# Nanobody substitutions against a Flavobacteriales nucleotidyl transferase domain protein

The target was the polymerase nucleotidyl transferase domain-containing protein from Flavobacteriales bacterium.

Target sequence: MGSLADILAALRRERARLFDQYGLKSMAVFGSATRDDFRPESDVDIMVEFEPGADFDYFDLLLDLQKIVQREVDLVMRTAVKPHYMEFIQKDLKYV

Starting nanobody, numbered sequentially: EVQLVESGGGLVQAGGSLRLSCVASGIRYGMNSLAWYRQPPGNERDWVATIIARFTFYADSVKGRFTVSRDNAKNTLYLQMNSLEPEDTATYYCWDDFYKIWGQGTLVTVSS

Folding the sequences together gives this model.
Amino acid sequence: MGSLADILAALRRERARLFDQYGLKSMAVFGSATRDDFRPESDVDIMVEFEPGADFDYFDLLLDLQKIVQREVDLVMRTAVKPHYMEFIQKDLKYV
Amino acid sequence: EVQLVESGGGLVQAGGSLRLSCVASGIRYGMNSLAWYRQPPGNERDWVATIIARFTFYADSVKGRFTVSRDNAKNTLYLQMNSLEPEDTATYYCWDDFYKIWGQGTLVTVSS
């Protein structure tokens, strides 16, 4: 599983389960996975936003995602990122 | 309890290099948005660099000389500082914007 398309397909197959199980509002791949310099061993950057009041274990989601994409995941919570930085990051987001 | 501990500071000649480390412990939600700040003697704390996943952002005064990076397996944030100038003399602090916490700082002194 070495391309953005493969990563997105794998995540999209699991989308309904992931959103229901973890209370997700959105999920996107971004960063190096969406760029020309992506390497097969590179971490996959994933940004998530949770529904209000979602009760989740961050590390359970992280491990689940790593099994799906078969590599290390850098899991970022959208609410942990200041709006100023989102102006730059949002252009790279590829939603699941 | 979340803690950030900086290390790697010291005395270096102008033109030299140093690599700072910040080890995070007790983090439950990963390293989301991490930053380096610095406080020159007698001055306010100034932003230096921020890393979010693989996105990096730098103050103009350090662009091209400093590189922020991280190692998630070690819960460690790094700052590689090259071509150091006396104006880079400061206490360097690690900041986690999610937990709203500072490290205790590591002193960098750049001699001419």

All structures and binding effects described here were predicted by computation, not measured.

Design 1. Y29R, A53P and F57Y changed CDR1 and CDR2. Binder Tyr29 had rested on target Phe56, Tyr58 and Met77, Ala53 on target Phe30 and Asp45, and Phe57 on target Tyr85 and Phe88. The predicted call was far worse than the start. No reliable pose emerged, leaving the cause unresolved.

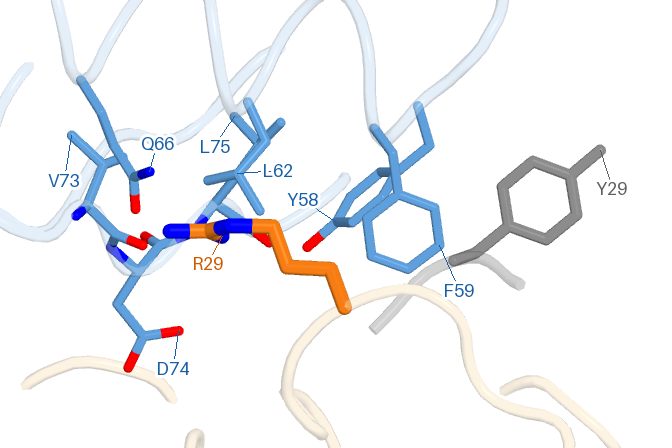
Y29R laid onto the earlier pose near target Tyr58, Phe59 and Leu62, with the old side chain gray, the new orange and target residues blue. Throughout, dashed lines are the polar contacts of just the one model drawn; a bond that most other predictions lack is treated as absent in the text.

Design 2. R28W replaced a CDR1 arginine that grazed target Tyr58 and Phe59, and T50L a CDR2 threonine hydrogen-bonded to target Tyr85. Computed binding was much weaker. The binder could not be placed with confidence; losing the threonine hydroxyl was one possible cause.

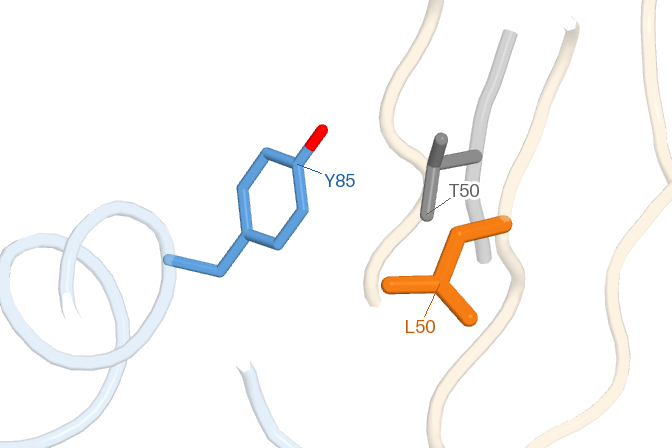
T50L beside target Tyr85.

Design 3. F55Y altered a CDR2 ring lying against target Phe30, Gly31, Ile89 and Asp92, while D97E lengthened a CDR3 acid paired with target Lys82. The pair made the modelled binder stickier and entered the working design. Tyr55 added a hydrogen bond to target Asp92, and Glu97 touched target Lys82 without the salt bridge. The new bond may have helped, but neither substitution was isolated.

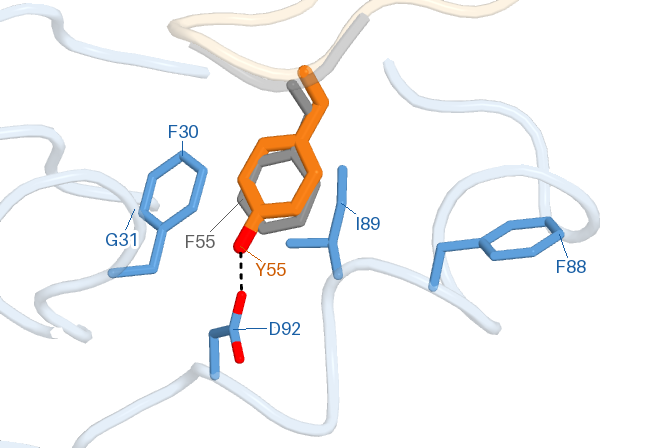
F55Y among target Phe30, Gly31, Ile89 and Asp92.

Design 4. R28T, G30R and A53G replaced the peripheral Arg28, a CDR1 glycine without steady contacts, and the alanine against target Phe30 and Asp45. The working design was predicted to bind better than this variant. Arg30 reached target Tyr58, Leu62 and Glu72, but Gly53 hardly touched the target and Glu97 left target Lys82. Those losses perhaps outweighed the gains.

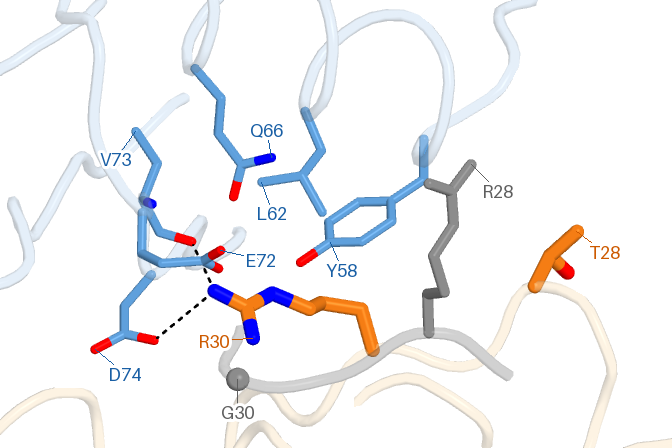
G30R and R28T near target Tyr58, Leu62 and Glu72, with the old binder laid onto the new pose.

Design 5. R54N, Y55R and E97D changed the residues contacting target Ser32, the patch around target Phe30, and target Lys82, respectively. This was probably a worse binder, by prediction. Asn54 made only glancing contact. Arg55 and Asp97 formed salt bridges with target Asp92 and Lys82, but losing the ring and bringing a positive charge near target Arg35 plausibly cost more.

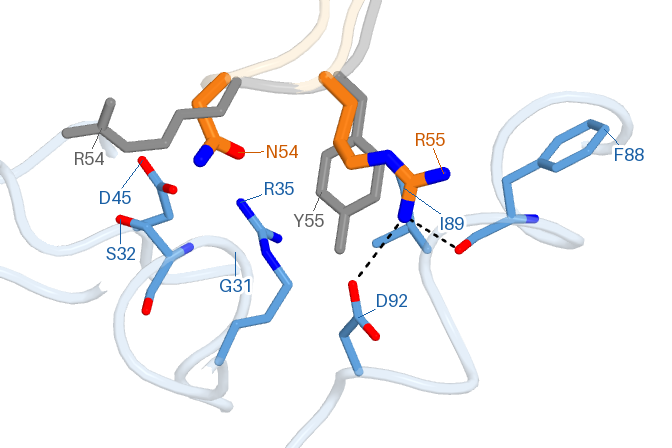
Y55R and R54N near target Ser32, Arg35 and Asp92.

Design 6. F57V shrank the CDR2 side chain that lay on target Tyr85 and Phe88. The computed verdict was worse. Valine reached only Tyr85, and framework Arg70 lost its salt bridge to target Asp74. A ring seemed necessary to span both aromatic partners.

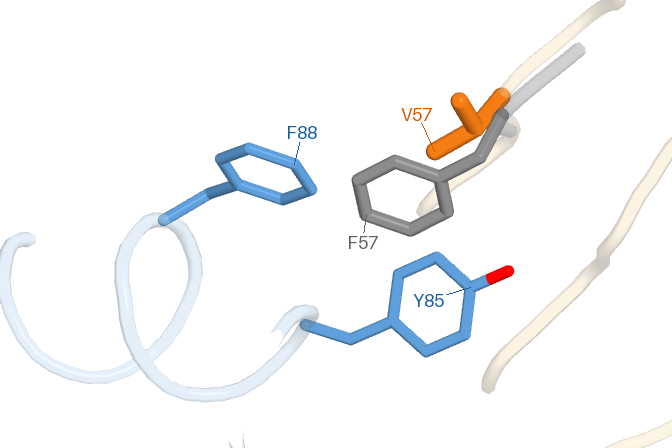
F57V beside target Tyr85 and Phe88.

Design 7. S33F enlarged a CDR1 serine that just brushed target Ala80. Weaker binding was predicted. Phe33 contacted target Tyr58, Met77 and Ala80, but the pose shifted, taking binder Glu97 off target Lys82 and binder Phe98 off target Ala80. The ring apparently fitted only at the expense of CDR3.

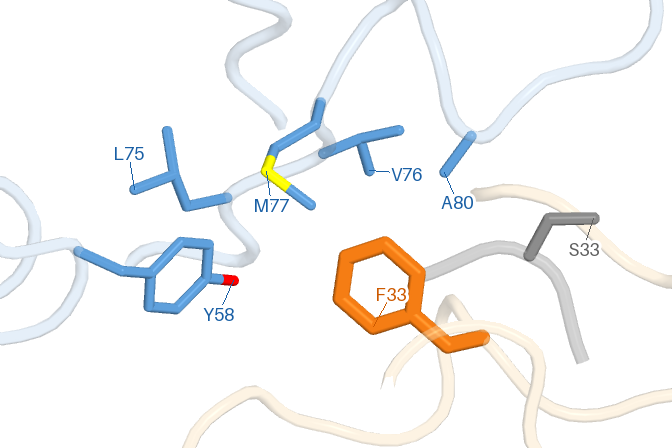
S33F near target Tyr58, Met77 and Ala80.

Design 8. F98Q put an amide in place of the CDR3 ring covering target Met77 and Ala80. It left the modelled binder less sticky. Gln98 kept only Met77, and binder Glu97 lost target Lys82. A flexible polar chain likely covered this nonpolar patch poorly.

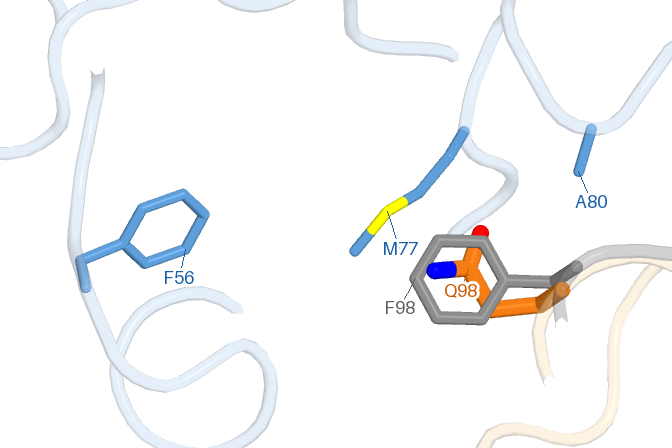
F98Q beside target Met77 and Ala80.

Design 9. T50R, Y55F and F57L altered three CDR2 residues, which had hydrogen-bonded to target Tyr85, hydrogen-bonded to target Asp92, and bridged target Tyr85 and Phe88, respectively. The prediction strongly favored the working design. The variant had no dependable pose. A long, charged arginine may have crowded target Tyr85, though no single substitution could be blamed.

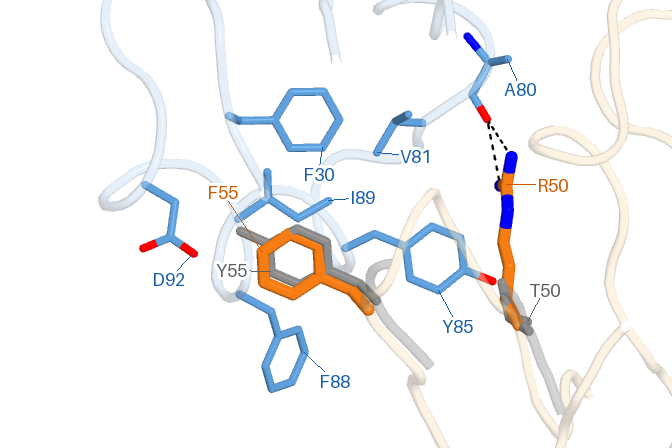
Y55F and T50R near target Phe30, Tyr85 and Asp92.

Design 10. M31V changed a CDR1 residue lacking steady contacts, and F98W enlarged the ring on target Met77 and Ala80. The variant was expected to be a poorer binder. Val31 skimmed target Tyr58 and Trp98 added target Phe56. However, binder Glu97 left target Lys82 and binder Arg54 approached target Arg35, which may have offset the extra packing.

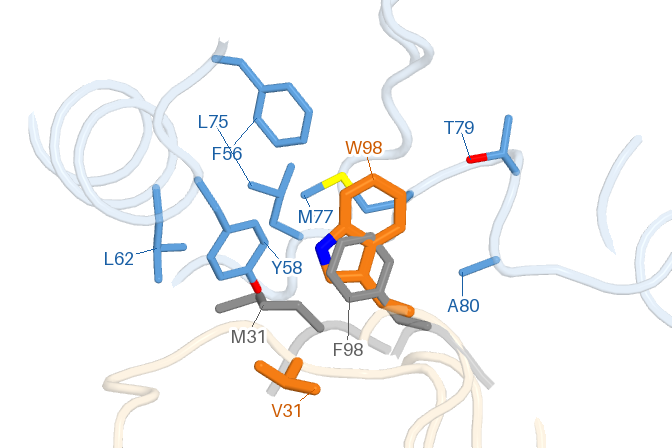
F98W and M31V near target Phe56, Tyr58, Met77 and Ala80.

Design 11. R54S shortened a CDR2 arginine that touched and hydrogen-bonded to target Ser32. The predicted call was better, and it joined the working design. Ser54 hydrogen-bonded to target Asp45 and the backbone of target Ser32. A small hydroxyl probably suited this polar site, and it also removed a positive charge from the neighborhood of target Arg35.

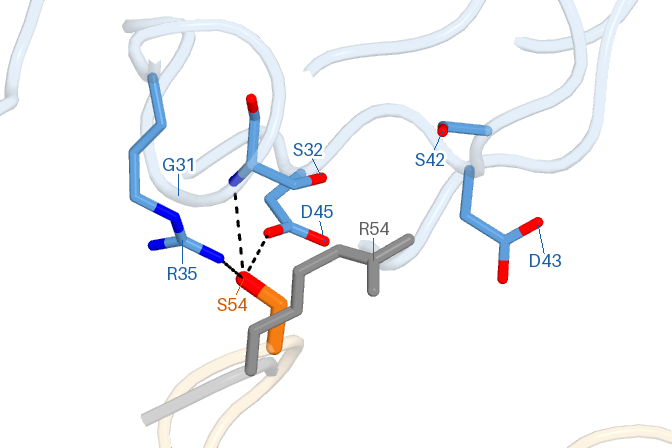
R54S among target Ser32, Arg35 and Asp45.

Design 12. Y29H replaced the ring on target Phe56, Tyr58 and Met77, G30Q a glycine skimming target Tyr58 and Phe59, and K100E a CDR3 lysine without steady contacts. Computed binding was far weaker. Gln30 reached target Tyr58, Leu62 and Val73, but His29 only grazed target Phe59, and Glu100 found no partner. Binder Asn32 lost target Met77 and Ala80, suggesting that CDR1 had been displaced.

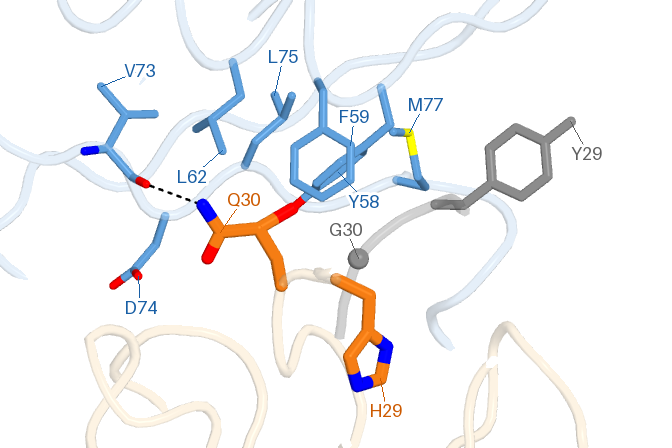
G30Q and Y29H near target Tyr58, Phe59, Leu62 and Val73.

Design 13. R28T and Y29H changed the CDR1 residues near target Tyr58, while Y55F removed a hydroxyl from the residue hydrogen-bonded to target Gly31 and Asp92. The modelled binder became stickier, and all three entered the working design. Thr28 stayed peripheral, His29 held target Phe56 and Met77, Phe55 kept the ring packing, and binder Asn32 gained target Val76. The contacts did not clearly explain the gain, but the hydroxyl appeared dispensable.

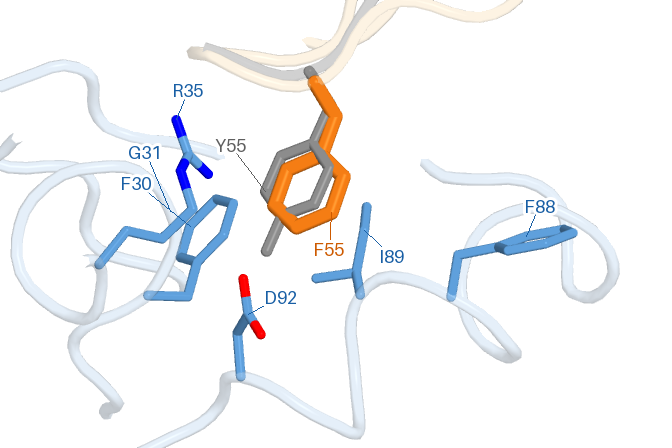
Y55F among target Phe30, Gly31, Ile89 and Asp92.

Design 14. E97F and F98M replaced the glutamate, by then salt-bridged to target Lys82, and the ring on target Met77 and Ala80. The working design was by far the better predicted binder. Phe97 made little contact, and Met98 lay on target Tyr58 and Met77. Binder His29 and Asn32 lost interactions with target Met77, so the disturbance seemed to spread to CDR1.

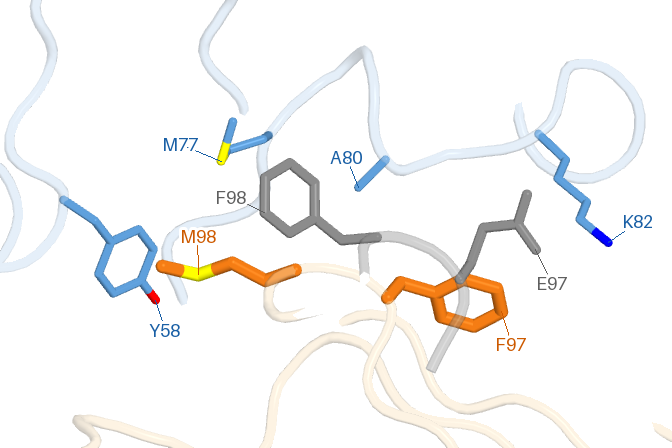
F98M and E97F near target Tyr58, Met77, Ala80 and Lys82.

Design 15. G30Q, N32T and F55Y changed the glycine near target Tyr58, the CDR1 asparagine hydrogen-bonded to the target Met77 backbone, and the ring on target Phe30. The prediction marked this as a probable loss in affinity. All three new residues formed hydrogen bonds, but Thr32 bonded to target Leu75 instead, His29 lost its packing, and Glu97 its salt bridge. The added bonds apparently did not compensate.

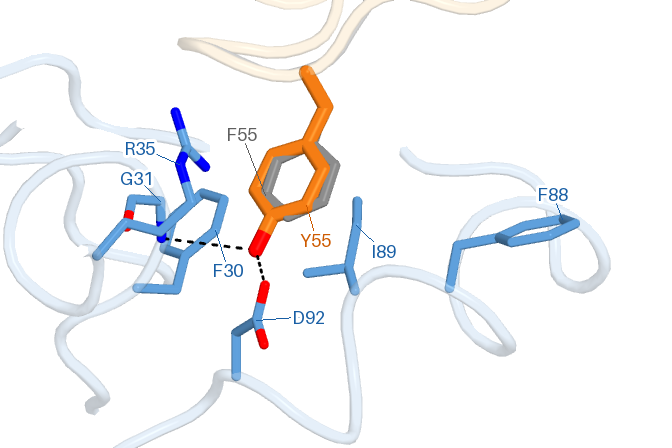
F55Y near target Phe30, Gly31 and Asp92.

Design 16. G30Q alone replaced the glycine at the edge of target Tyr58 and Phe59. The computed call was worse. Gln30 hydrogen-bonded to target Tyr58 and the backbones of Val73 and Leu75, while binder Asn32 left target Met77 and Ala80. As in designs 12 and 15, glutamine seemed to draw CDR1 out of a better position.

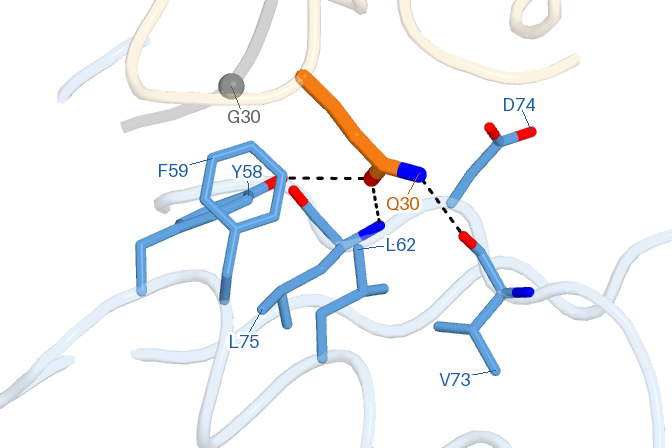
G30Q near target Tyr58, Leu62, Val73 and Leu75.

Design 17. F98M alone replaced the ring over target Met77 and Ala80. Predicted binding weakened. Methionine kept both partners, although binder Asn32 lost target Val76. The contacts explained little; a flat, rigid ring may simply have fitted better.

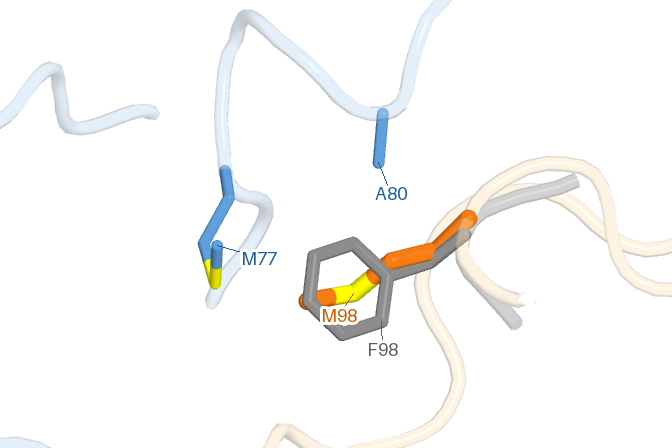
F98M beside target Met77 and Ala80.

Design 18. E97F alone removed the acid paired with target Lys82. It made the modelled binder much less sticky. Phe97 hardly engaged the target, and binder His29 and Asn32 again lost interactions with target Met77. This substitution could thus account for most of design 14, probably because the acid helped hold the pose.

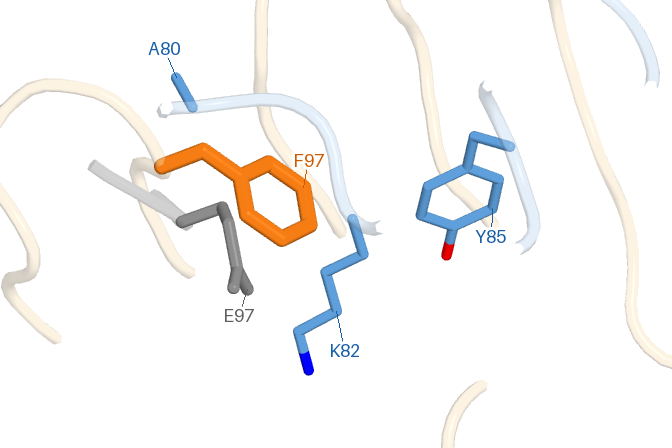
E97F near target Ala80, Lys82 and Tyr85.

Design 19. N32T alone replaced the asparagine that touched target Val76, Met77 and Ala80 and hydrogen-bonded to the Met77 backbone. The working design was predicted to bind far better. Thr32 kept only Val76, and binder Ile52 and Phe55 also lost some packing. The short, branched threonine presumably could not reach where the amide had.

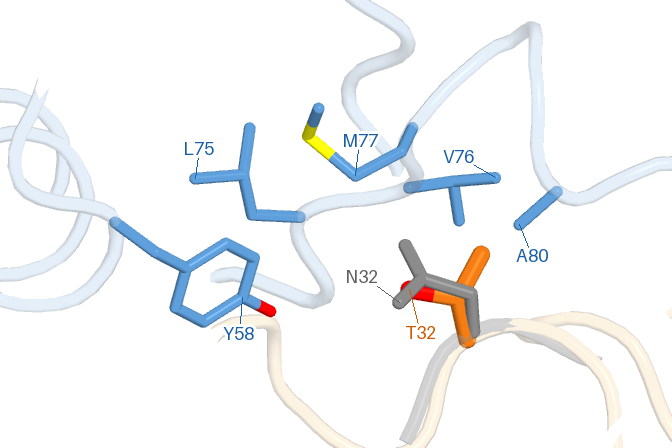
N32T near target Val76, Met77 and Ala80.

The best overall was design 13, predicted to bind far better than the start, with a confidently modelled interface. Its net substitutions were R28T, Y29H, R54S and D97E.

Final sequence: EVQLVESGGGLVQAGGSLRLSCVASGITHGMNSLAWYRQPPGNERDWVATIIASFTFYADSVKGRFTVSRDNAKNTLYLQMNSLEPEDTATYYCWDEFYKIWGQGTLVTVSS

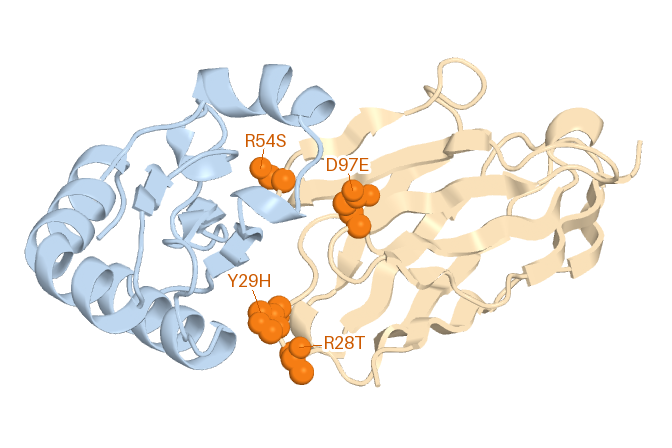
The final complex, with the target pale blue, the binder pale orange and side chains that differ from the start as orange spheres.

In CDR2, the predictions favored a small hydroxyl at binder position 54 for target Ser32 and Asp45, and aromatic rings at 55 for target Phe30 and Ile89 and at 57 for target Tyr85 and Phe88. Binder Thr50, Ile52 and Ala53 completed that surface, and framework Arg70 and Asn72 engaged target Asp74, though none was varied alone.

In CDR1 and CDR3, they favored Asn32 against the target Met77 backbone, a ring at 29 beside target Phe56, an acid at 97 for target Lys82, and phenylalanine at 98 over target Met77 and Ala80. They disfavored bulk at binder positions 30 and 33, positive charge near target Arg35, and new contacts gained by displacing established ones.